Client: What surface does this minibinder cover on its target, a co-chaperone DjlA N-terminal domain-containing protein from Pseudomonadota?

The target sequence: MLDRLKSMFSAGGTADSKHGPDELQLAAAALLVEAARMDDDYNDGERVLIGRLLRDRFELDNADTEALLVAADAATEDLVEVYGFARRVKDAFTPGERIRMIEMLWEVVCADGQIHDHEANLLRRVAGLIYVSDRESGDARKRVLERQDEAS

The 90-residue starting binder: SSSADAEEDRRIIAELRPIRDRLFNQLFDILQEMRRRFPDLDGALERAAAGAAGTDPEARSALFHVNRAKRLHRQLFAVVGRIRILKARQ

Modelled complex:
Amino acid sequence: MLDRLKSMFSAGGTADSKHGPDELQLAAAALLVEAARMDDDYNDGERVLIGRLLRDRFELDNADTEALLVAADAATEDLVEVYGFARRVKDAFTPGERIRMIEMLWEVVCADGQIHDHEANLLRRVAGLIYVSDRESGDARKRVLERQDEAS
Amino acid sequence: SSSADAEEDRRIIAELRPIRDRLFNQLFDILQEMRRRFPDLDGALERAAAGAAGTDPEARSALFHVNRAKRLHRQLFAVVGRIRILKARQ
């Protein structure tokens, strides 16, 4: 699965292609989608929100964003691939980039203004998997909530 | 289809959520253990796929942990899926 997904992005994206997401973008997308799908409130609106966050963070166009989400959906069918993506995020992203990924998850979870205990535990466990501390995750949560208050 | 049916569905959802939480924590506990125990998990799994599980304790143990994690993952998503179905009936 992982090798096939790498080939799909490399071949479809080739070094010259403007439409292929790279392996790190896939890893981030797969972790976000997998984490959101573990929540029984995950829906199409949250998938659209994840797409917007990925597009903005990685400066993708709409076609590349959709290709990335489709690839992430396929990748989350295999737990070994999801675990492999978590390890690559830990190894290849800076601490700041990993914290931003957790902040993106907080944006998804906070979209309706309520955070349940299950969702907080979910984000704590995902953050641990990519070496984001409880303090760093809590600070990211606060930034998300402050942005929502300013937009109200 | 009735108010009693909707209340029963809400009661079942409330019973399923602790089960989801236990499966979720069990899954992440084993993922954390795998991270600790197998610094080269991909290599161990490649050796197991090549038939080394009978002769390589690390490959055998990696395969065992991955298979257990896969079972927990399937169970977790089965419970989450059932909760979603019941919620959609509301």

Consultant: It covers a mostly helical face of the target, with a hydrophobic patch around Met38, Leu122, Val126 and Leu129. Nearby lie Leu79, Tyr83, the positive Arg125 and an acidic loop carrying Asp40 and Asp41. The binder meets them mainly with helices 1 and 3. All the structures here, and all verdicts on whether binding improves, weakens or holds, are computed rather than measured.

Client: Call the best design so far the template, and compare each trial with it. The first mutation is Q32E, on helix 1, where the binder's Gln32 only grazes target Arg125. What happens?

Consultant: It is expected to help, and it enters the template. Glu32 forms a salt bridge with Arg125, so a negative charge on a side chain of similar size probably turns a marginal contact into a useful one.

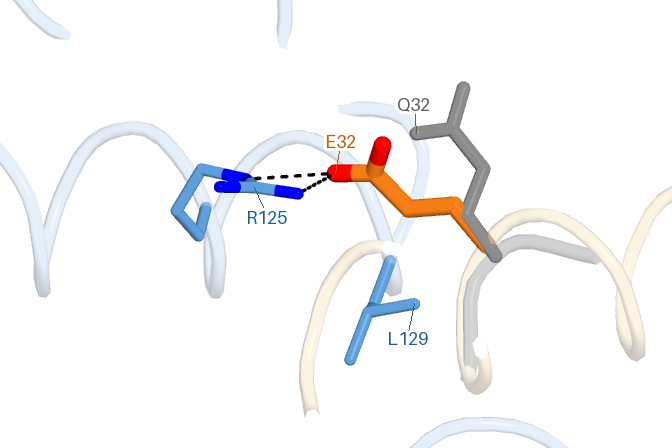
Q32E beside target Arg125 and Leu129, with the old side chain gray, the new one orange and target residues blue. Dashes in these pictures mark polar contacts in a single prediction; the description keeps to bonds found in a majority of the models.

Client: What about F24L+V80I? Phe24, on helix 1, lies against target Met38, Asn121, Leu122 and Arg125, and Val80, on helix 3, against Met38 and Asp40.

Consultant: The pair comes out ahead in the prediction and is kept. Leu24 touches Met38, Ile80 keeps valine's partners, and binder Phe28 now reaches Leu122. The smaller leucine may let that ring settle in, or isoleucine may fill space better; their contributions can't be separated.

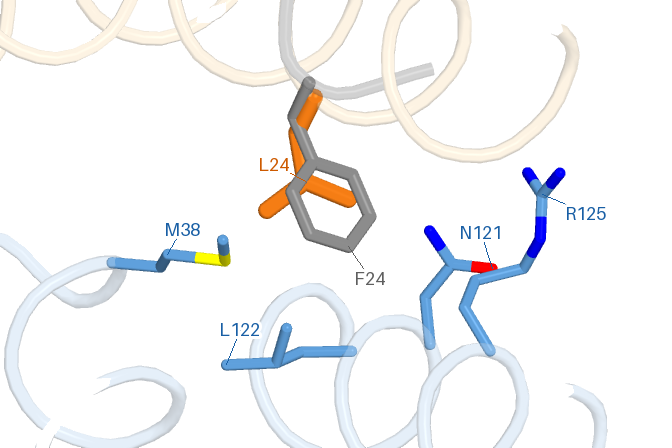
F24L among target Met38, Asn121, Leu122 and Arg125.

Client: In R20M+E32D, helix 1's Arg20 starts out paired with target Asp40 and resting on His118, while Glu32 pairs with Arg125.

Consultant: The predicted effect is strongly negative. Neither new residue holds a steady contact, and the binder shifts, losing packing against target Asp40, Tyr83 and Leu129. Methionine has no charge and aspartate has less reach than glutamate, so either could loosen the helix.

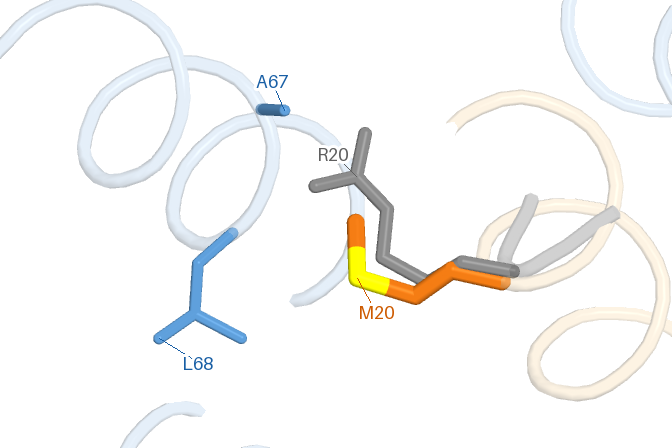
R20M with target Ala67 and Leu68, the old binder overlaid on the new pose.

Client: And L27I+F28L, also on helix 1? Leu27 brushes target Met38 and Leu79, while Phe28 contacts Met38, Leu122, Arg125, Val126 and Leu129.

Consultant: That falls far behind in the prediction. Ile27 only skims Leu79, and Leu28 retains just Arg125. Leucine is probably too small to span the hydrophobic patch as the ring does, though the other mutation may contribute.

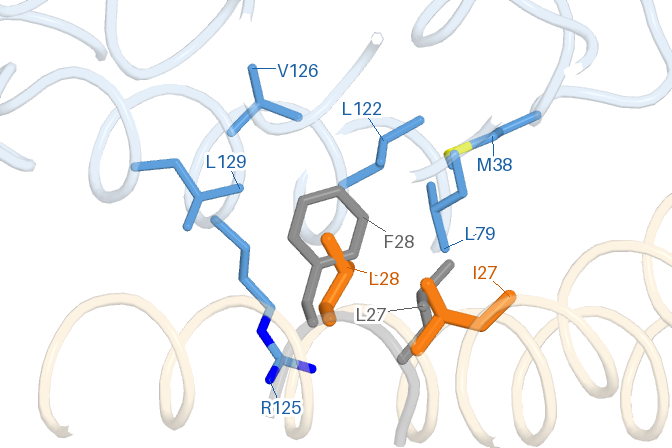
F28L and L27I with target Met38, Leu79, Leu122, Arg125, Val126 and Leu129.

Client: How does F28H fare alone, replacing that same ring on the target's hydrophobic patch?

Consultant: It is expected to hurt. His28 also touches only target Arg125. Since a smaller, more polar ring gives up the same contacts as leucine, the site seems to need both breadth and hydrophobicity.

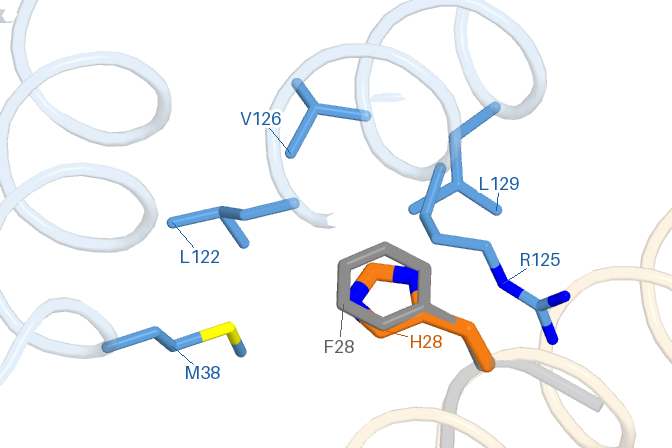
F28H with target Met38, Leu122, Arg125, Val126 and Leu129.

Client: On helix 3, Leu76 makes only glancing contact with target Met38. What does L76R do?

Consultant: The prediction puts it well behind. Arg76 gains a salt bridge to target Glu34 and a hydrogen bond to the Arg37 backbone, but binder His73 and Phe77 both lose Glu34, and binder Arg20 leaves target His118. The new bridge apparently displaces more than it supplies.

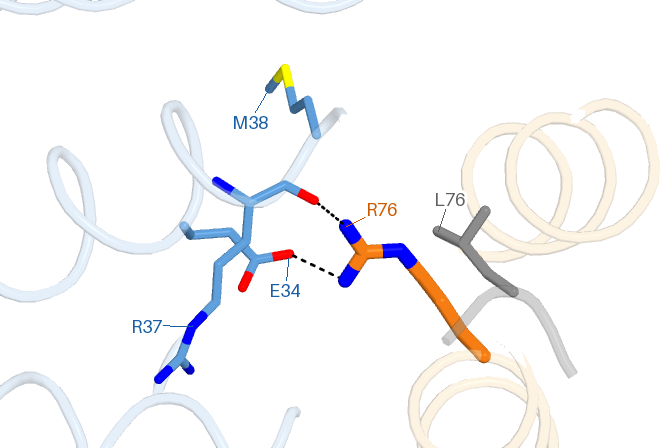
L76R near target Glu34, Arg37 and Met38.

Client: Take R17G+D21Y, on helix 1. Arg17 bridges to target Asp40 and Asp41, and Asp21 hardly meets His118.

Consultant: This is expected to hurt badly. Tyr21 rests against His118, but Gly17 has no steady partner, and binder Ile83 and Lys87 lose contacts with Asp40. Removing a positive charge beside the acidic loop is a plausible cause, and glycine may also destabilize the helix.

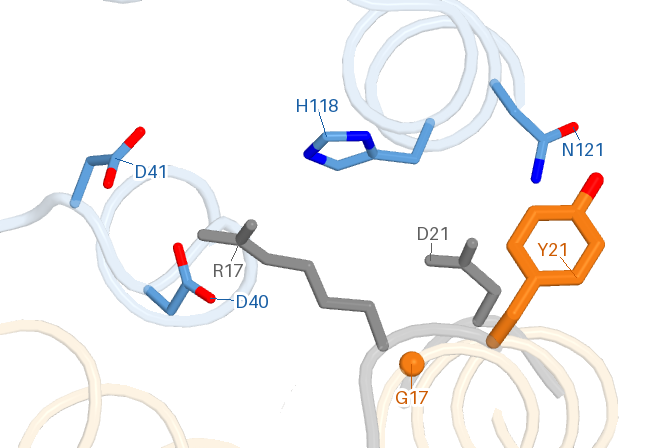
D21Y and R17G with target Asp40, Asp41, His118 and Asn121.

Client: Then D29W+R84H? Asp29, on helix 1, pairs with target Arg125, and Arg84, on helix 3, hydrogen-bonds to the target backbone at Arg37 and Asp39.

Consultant: The predicted effect is large and negative. The binder can't be placed reliably, so its new contacts are unknown. My inference is that tryptophan forfeits a charge pair while histidine lacks arginine's reach toward the loop.

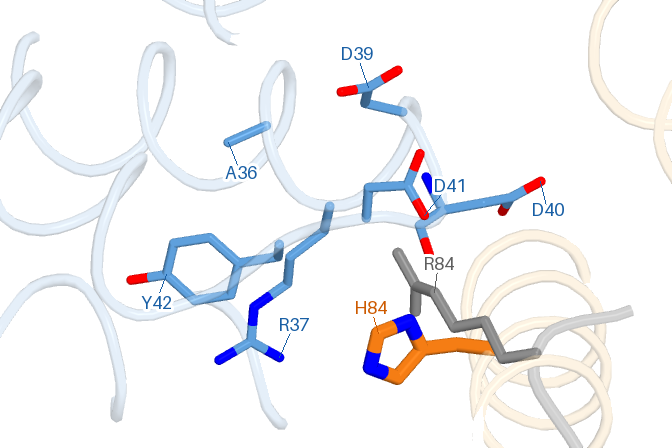
R84H with target Ala36, Arg37, Asp39, Asp40, Asp41 and Tyr42.

Client: What of L27T+E32D? Leu27 lightly touches target Met38 and Leu79, and Glu32 has its bridge to Arg125.

Consultant: Predicted binding is about unchanged, so the template stays. Thr27 has no steady contact, while Asp32 keeps the bridge. Either acid can apparently serve here, which casts suspicion on R20M in the earlier pair without proving it responsible.

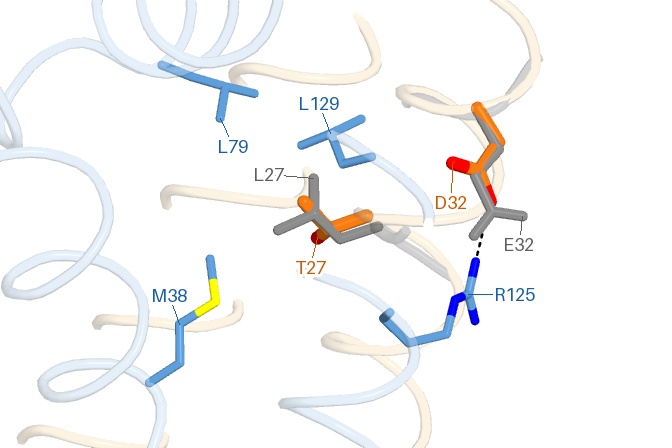
E32D and L27T with target Met38, Leu79, Arg125 and Leu129.

Client: Consider R35Q+H73R. Arg35, on helix 1, hydrogen-bonds with target Tyr83 and Gly128 and leans on Tyr131. His73, on helix 3, hydrogen-bonds to target Glu34 and touches Leu79.

Consultant: The predicted effect is positive, and both mutations join the template. Gln35 keeps the backbone bond to Tyr83, touches target Lys90 and bonds to the Leu129 backbone. Arg73 retains Leu79, forms a salt bridge with Glu34 and bonds to the backbone of target Thr76. Those gains may outweigh its closeness to the target's positive Arg37, but neither mutation is tested alone.

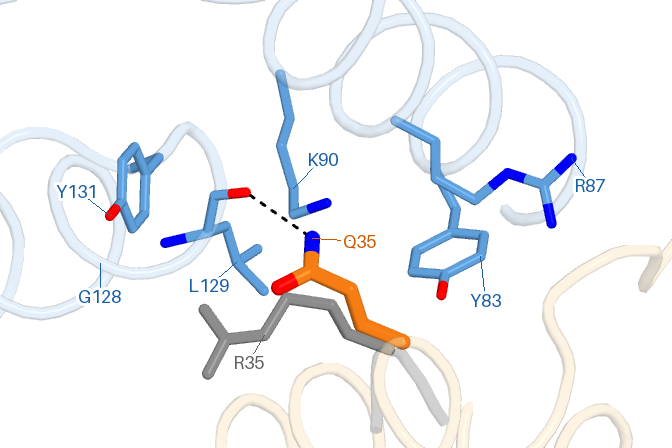
R35Q with target Tyr83, Arg87, Lys90, Gly128, Leu129 and Tyr131.

Client: How about N25K+L41N? Asn25, on helix 1, hydrogen-bonds to target Asn121 and Arg125, and Leu41, on helix 2, sits against Tyr83.

Consultant: It comes out behind in the prediction. Lys25 merely grazes Arg125 and Asn41 loses Tyr83, although binder Leu45 picks up that ring. Likely costs are the missing hydrogen bonds, a positive charge beside Arg125 and the loss of leucine's nonpolar surface.

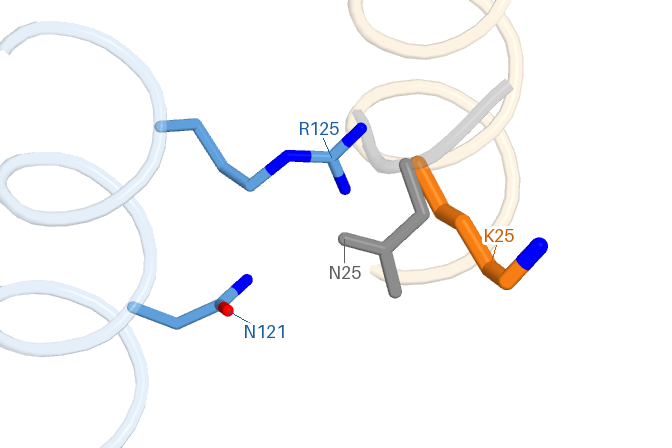
N25K beside target Asn121 and Arg125.

Client: R20K+L31N changes two helix 1 residues: Arg20, which contacts target Asp40 and His118, and Leu31, which lies on Tyr83 and Leu129.

Consultant: Together they are expected to hurt considerably. Lys20 keeps the Asp40 salt bridge but loses His118, Asn31 keeps Tyr83 but loses Leu129, and binder Leu24 comes off target Met38. Preserving the charge seems insufficient when this much packing goes.

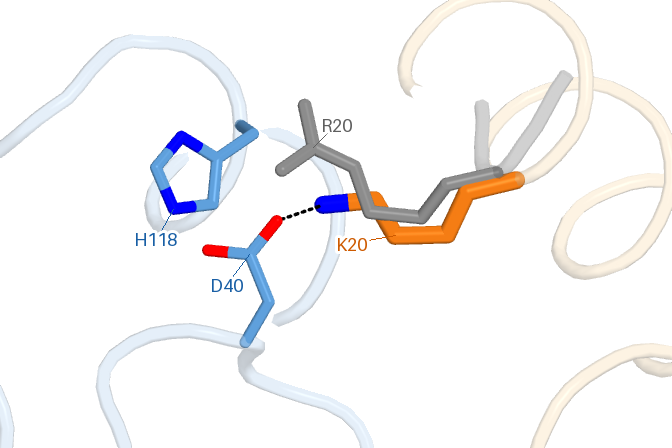
R20K beside target Asp40 and His118.

Client: And F28E+R84Y? Phe28 covers the target's hydrophobic patch, while Arg84 now bonds to the target backbone at Ala36 and Asp39 and lies along Asp40 and Tyr42.

Consultant: It lands far behind in the prediction, with no trustworthy bound arrangement. Burying glutamate among nonpolar residues would probably be costly, and tyrosine is unlikely to reproduce arginine's hydrogen bonds.

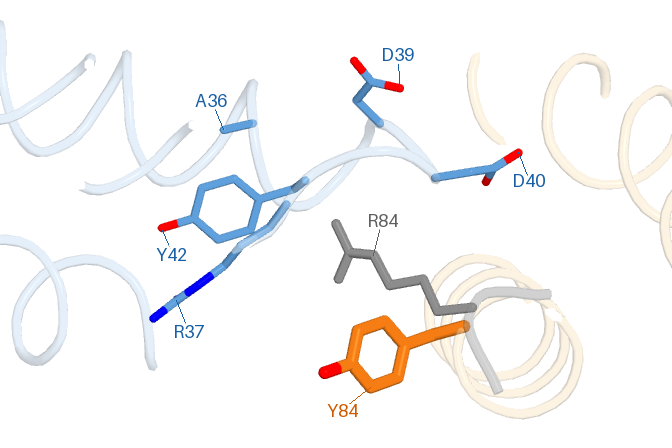
R84Y overlaid on the template's pose, with target Ala36, Arg37, Asp39, Asp40 and Tyr42.

Client: What follows from L31I+I80E? Leu31 touches target Tyr83 and Leu129, and Ile80 touches target Met38 and Asp40.

Consultant: The predicted effect is sharply negative. Ile31 keeps both partners. Glu80 bonds to the Asp40 backbone, but leaves Met38 and brings its charge close to the Asp40 side chain. Repulsion and lost packing there seem the likelier explanation, though L31I isn't cleared.

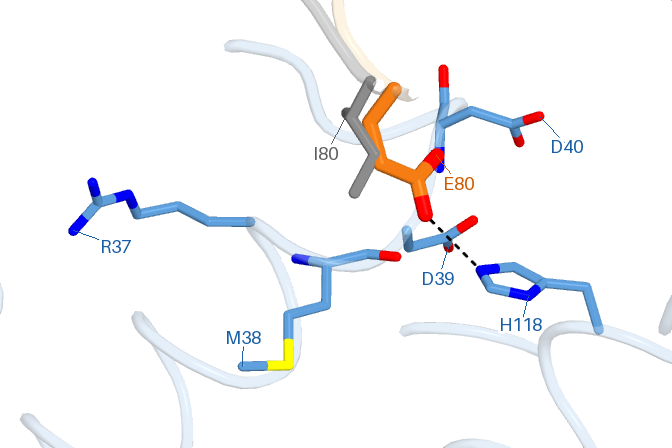
I80E with target Arg37, Met38, Asp39, Asp40 and His118.

Client: The binder's Gln35 contacts target Tyr83, Lys90 and Leu129. What does Q35Y do?

Consultant: It comes out about level in the prediction and isn't adopted. Tyr35 spreads over those partners plus target Arg87 and Tyr131. Meanwhile binder Leu31 loses Tyr83 and binder Arg17 loses its bridge to target Asp40, so gains and losses may cancel.

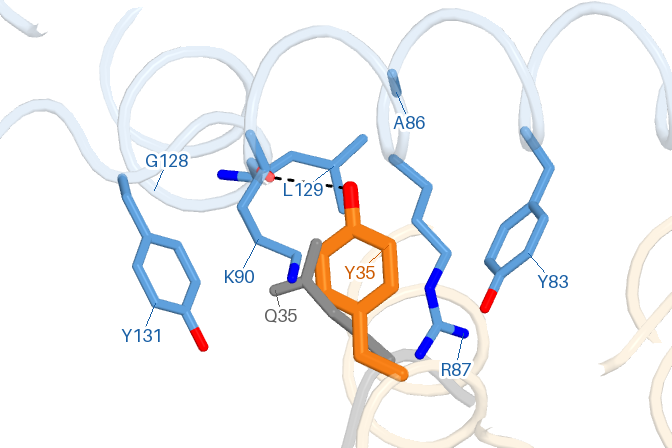
Q35Y with target Tyr83, Arg87, Lys90, Leu129 and Tyr131.

Client: In D21N+L31Q, Asp21 starts with faint contact to target His118, and Leu31 with its packing against Tyr83 and Leu129.

Consultant: That is expected to hurt greatly, and no dependable placement emerges. Since Asp21 touches so little, I suspect the polar glutamine at a nonpolar contact. That fits the trial containing L31N, but Leu31 is never changed alone.

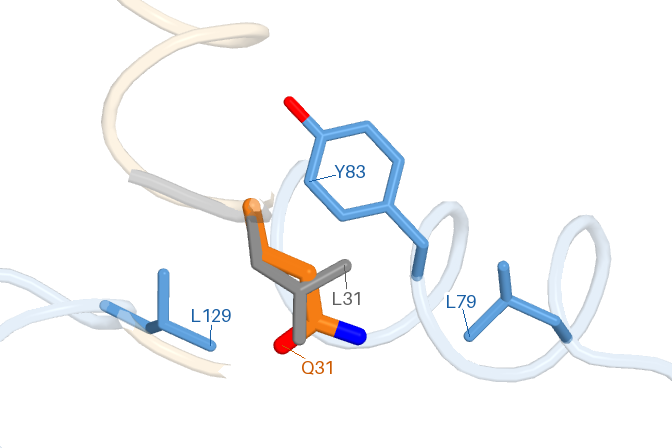
L31Q overlaid on the template's pose, with target Leu79, Tyr83 and Leu129.

Client: What about R73I+K87Y on helix 3? Arg73 engages target Glu34, Thr76 and Leu79, and Lys87 pairs with target Asp41.

Consultant: The prediction leaves it far behind, with a pose too uncertain to read contacts from. Both mutations remove positive partners for the target's acids, which plausibly explains the loss.

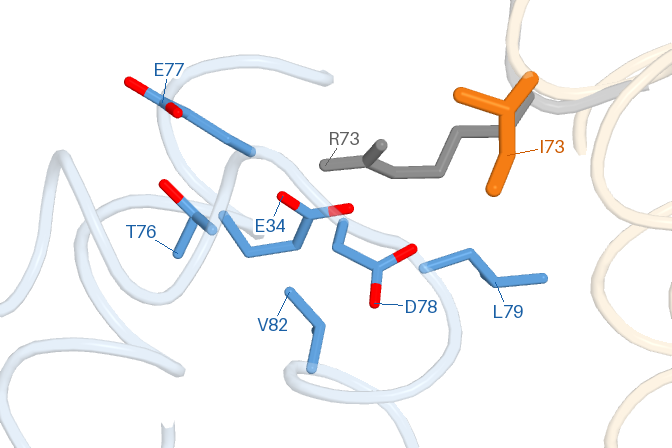
R73I overlaid on the template's pose, with target Glu34, Thr76, Glu77, Asp78, Leu79 and Val82.

Client: And Q35L+K70S? Gln35 meets target Tyr83, Lys90 and Leu129, while Lys70, on helix 3, rests on target Leu79.

Consultant: The predicted effect is roughly neutral, and the template stands. Leu35 trades hydrogen bonds for packing against the same partners and target Arg87, while Ser70 scarcely reaches Leu79. Both positions appear tolerant, unless their effects offset each other.

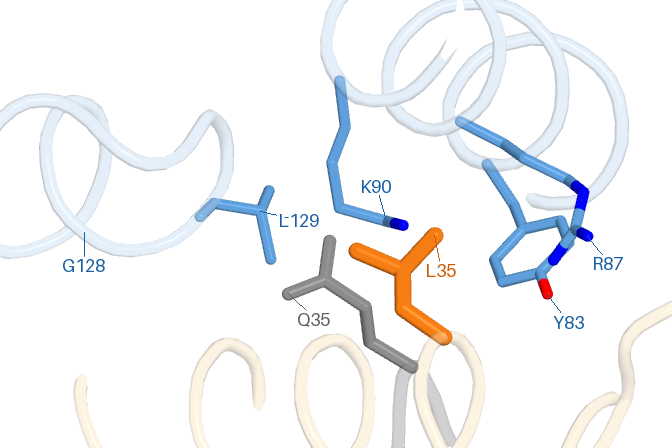
Q35L with target Tyr83, Arg87, Lys90, Gly128 and Leu129.

Client: Which design is best overall?

Consultant: The one carrying F24L+Q32E+R35Q+H73R+V80I. It comes out far ahead of the start in the prediction, with a confidently modelled interface.

Its sequence: SSSADAEEDRRIIAELRPIRDRLLNQLFDILEEMQRRFPDLDGALERAAAGAAGTDPEARSALFHVNRAKRLRRQLFAVIGRIRILKARQ

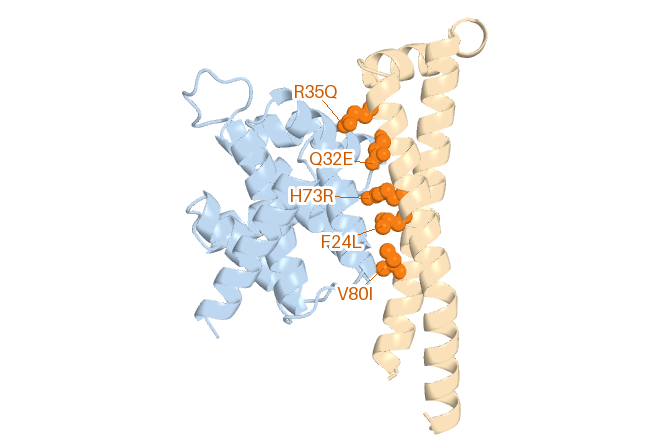
The whole final complex, with the target pale blue, the binder pale orange and side chains that differ from the start as orange spheres.

Client: So what does this target want from a binder?

Consultant: The predictions favor a nonpolar center with matched charges around it. In the center, binder Phe28 spans the hydrophobic patch, Leu24, Phe77 and Ile80 surround target Met38, and Leu31 meets target Tyr83 and Leu129. The target's Arg125 is suited by acids at binder positions 29 and 32 and a neutral hydrogen-bonding residue at 25. Its acidic loop is suited by binder Arg17, Arg20, Arg84 and Lys87, and its Glu34 by Arg73. Position 35 is more permissive, accepting glutamine, tyrosine or leucine.

The predictions disfavor a smaller or polar residue at 28 and an arginine at 76 that competes with its neighbors. They also argue against polar residues at 31, an acid at 80 and removing the positive charges that face the target's acids, though those lessons rest on paired mutations and are less certain.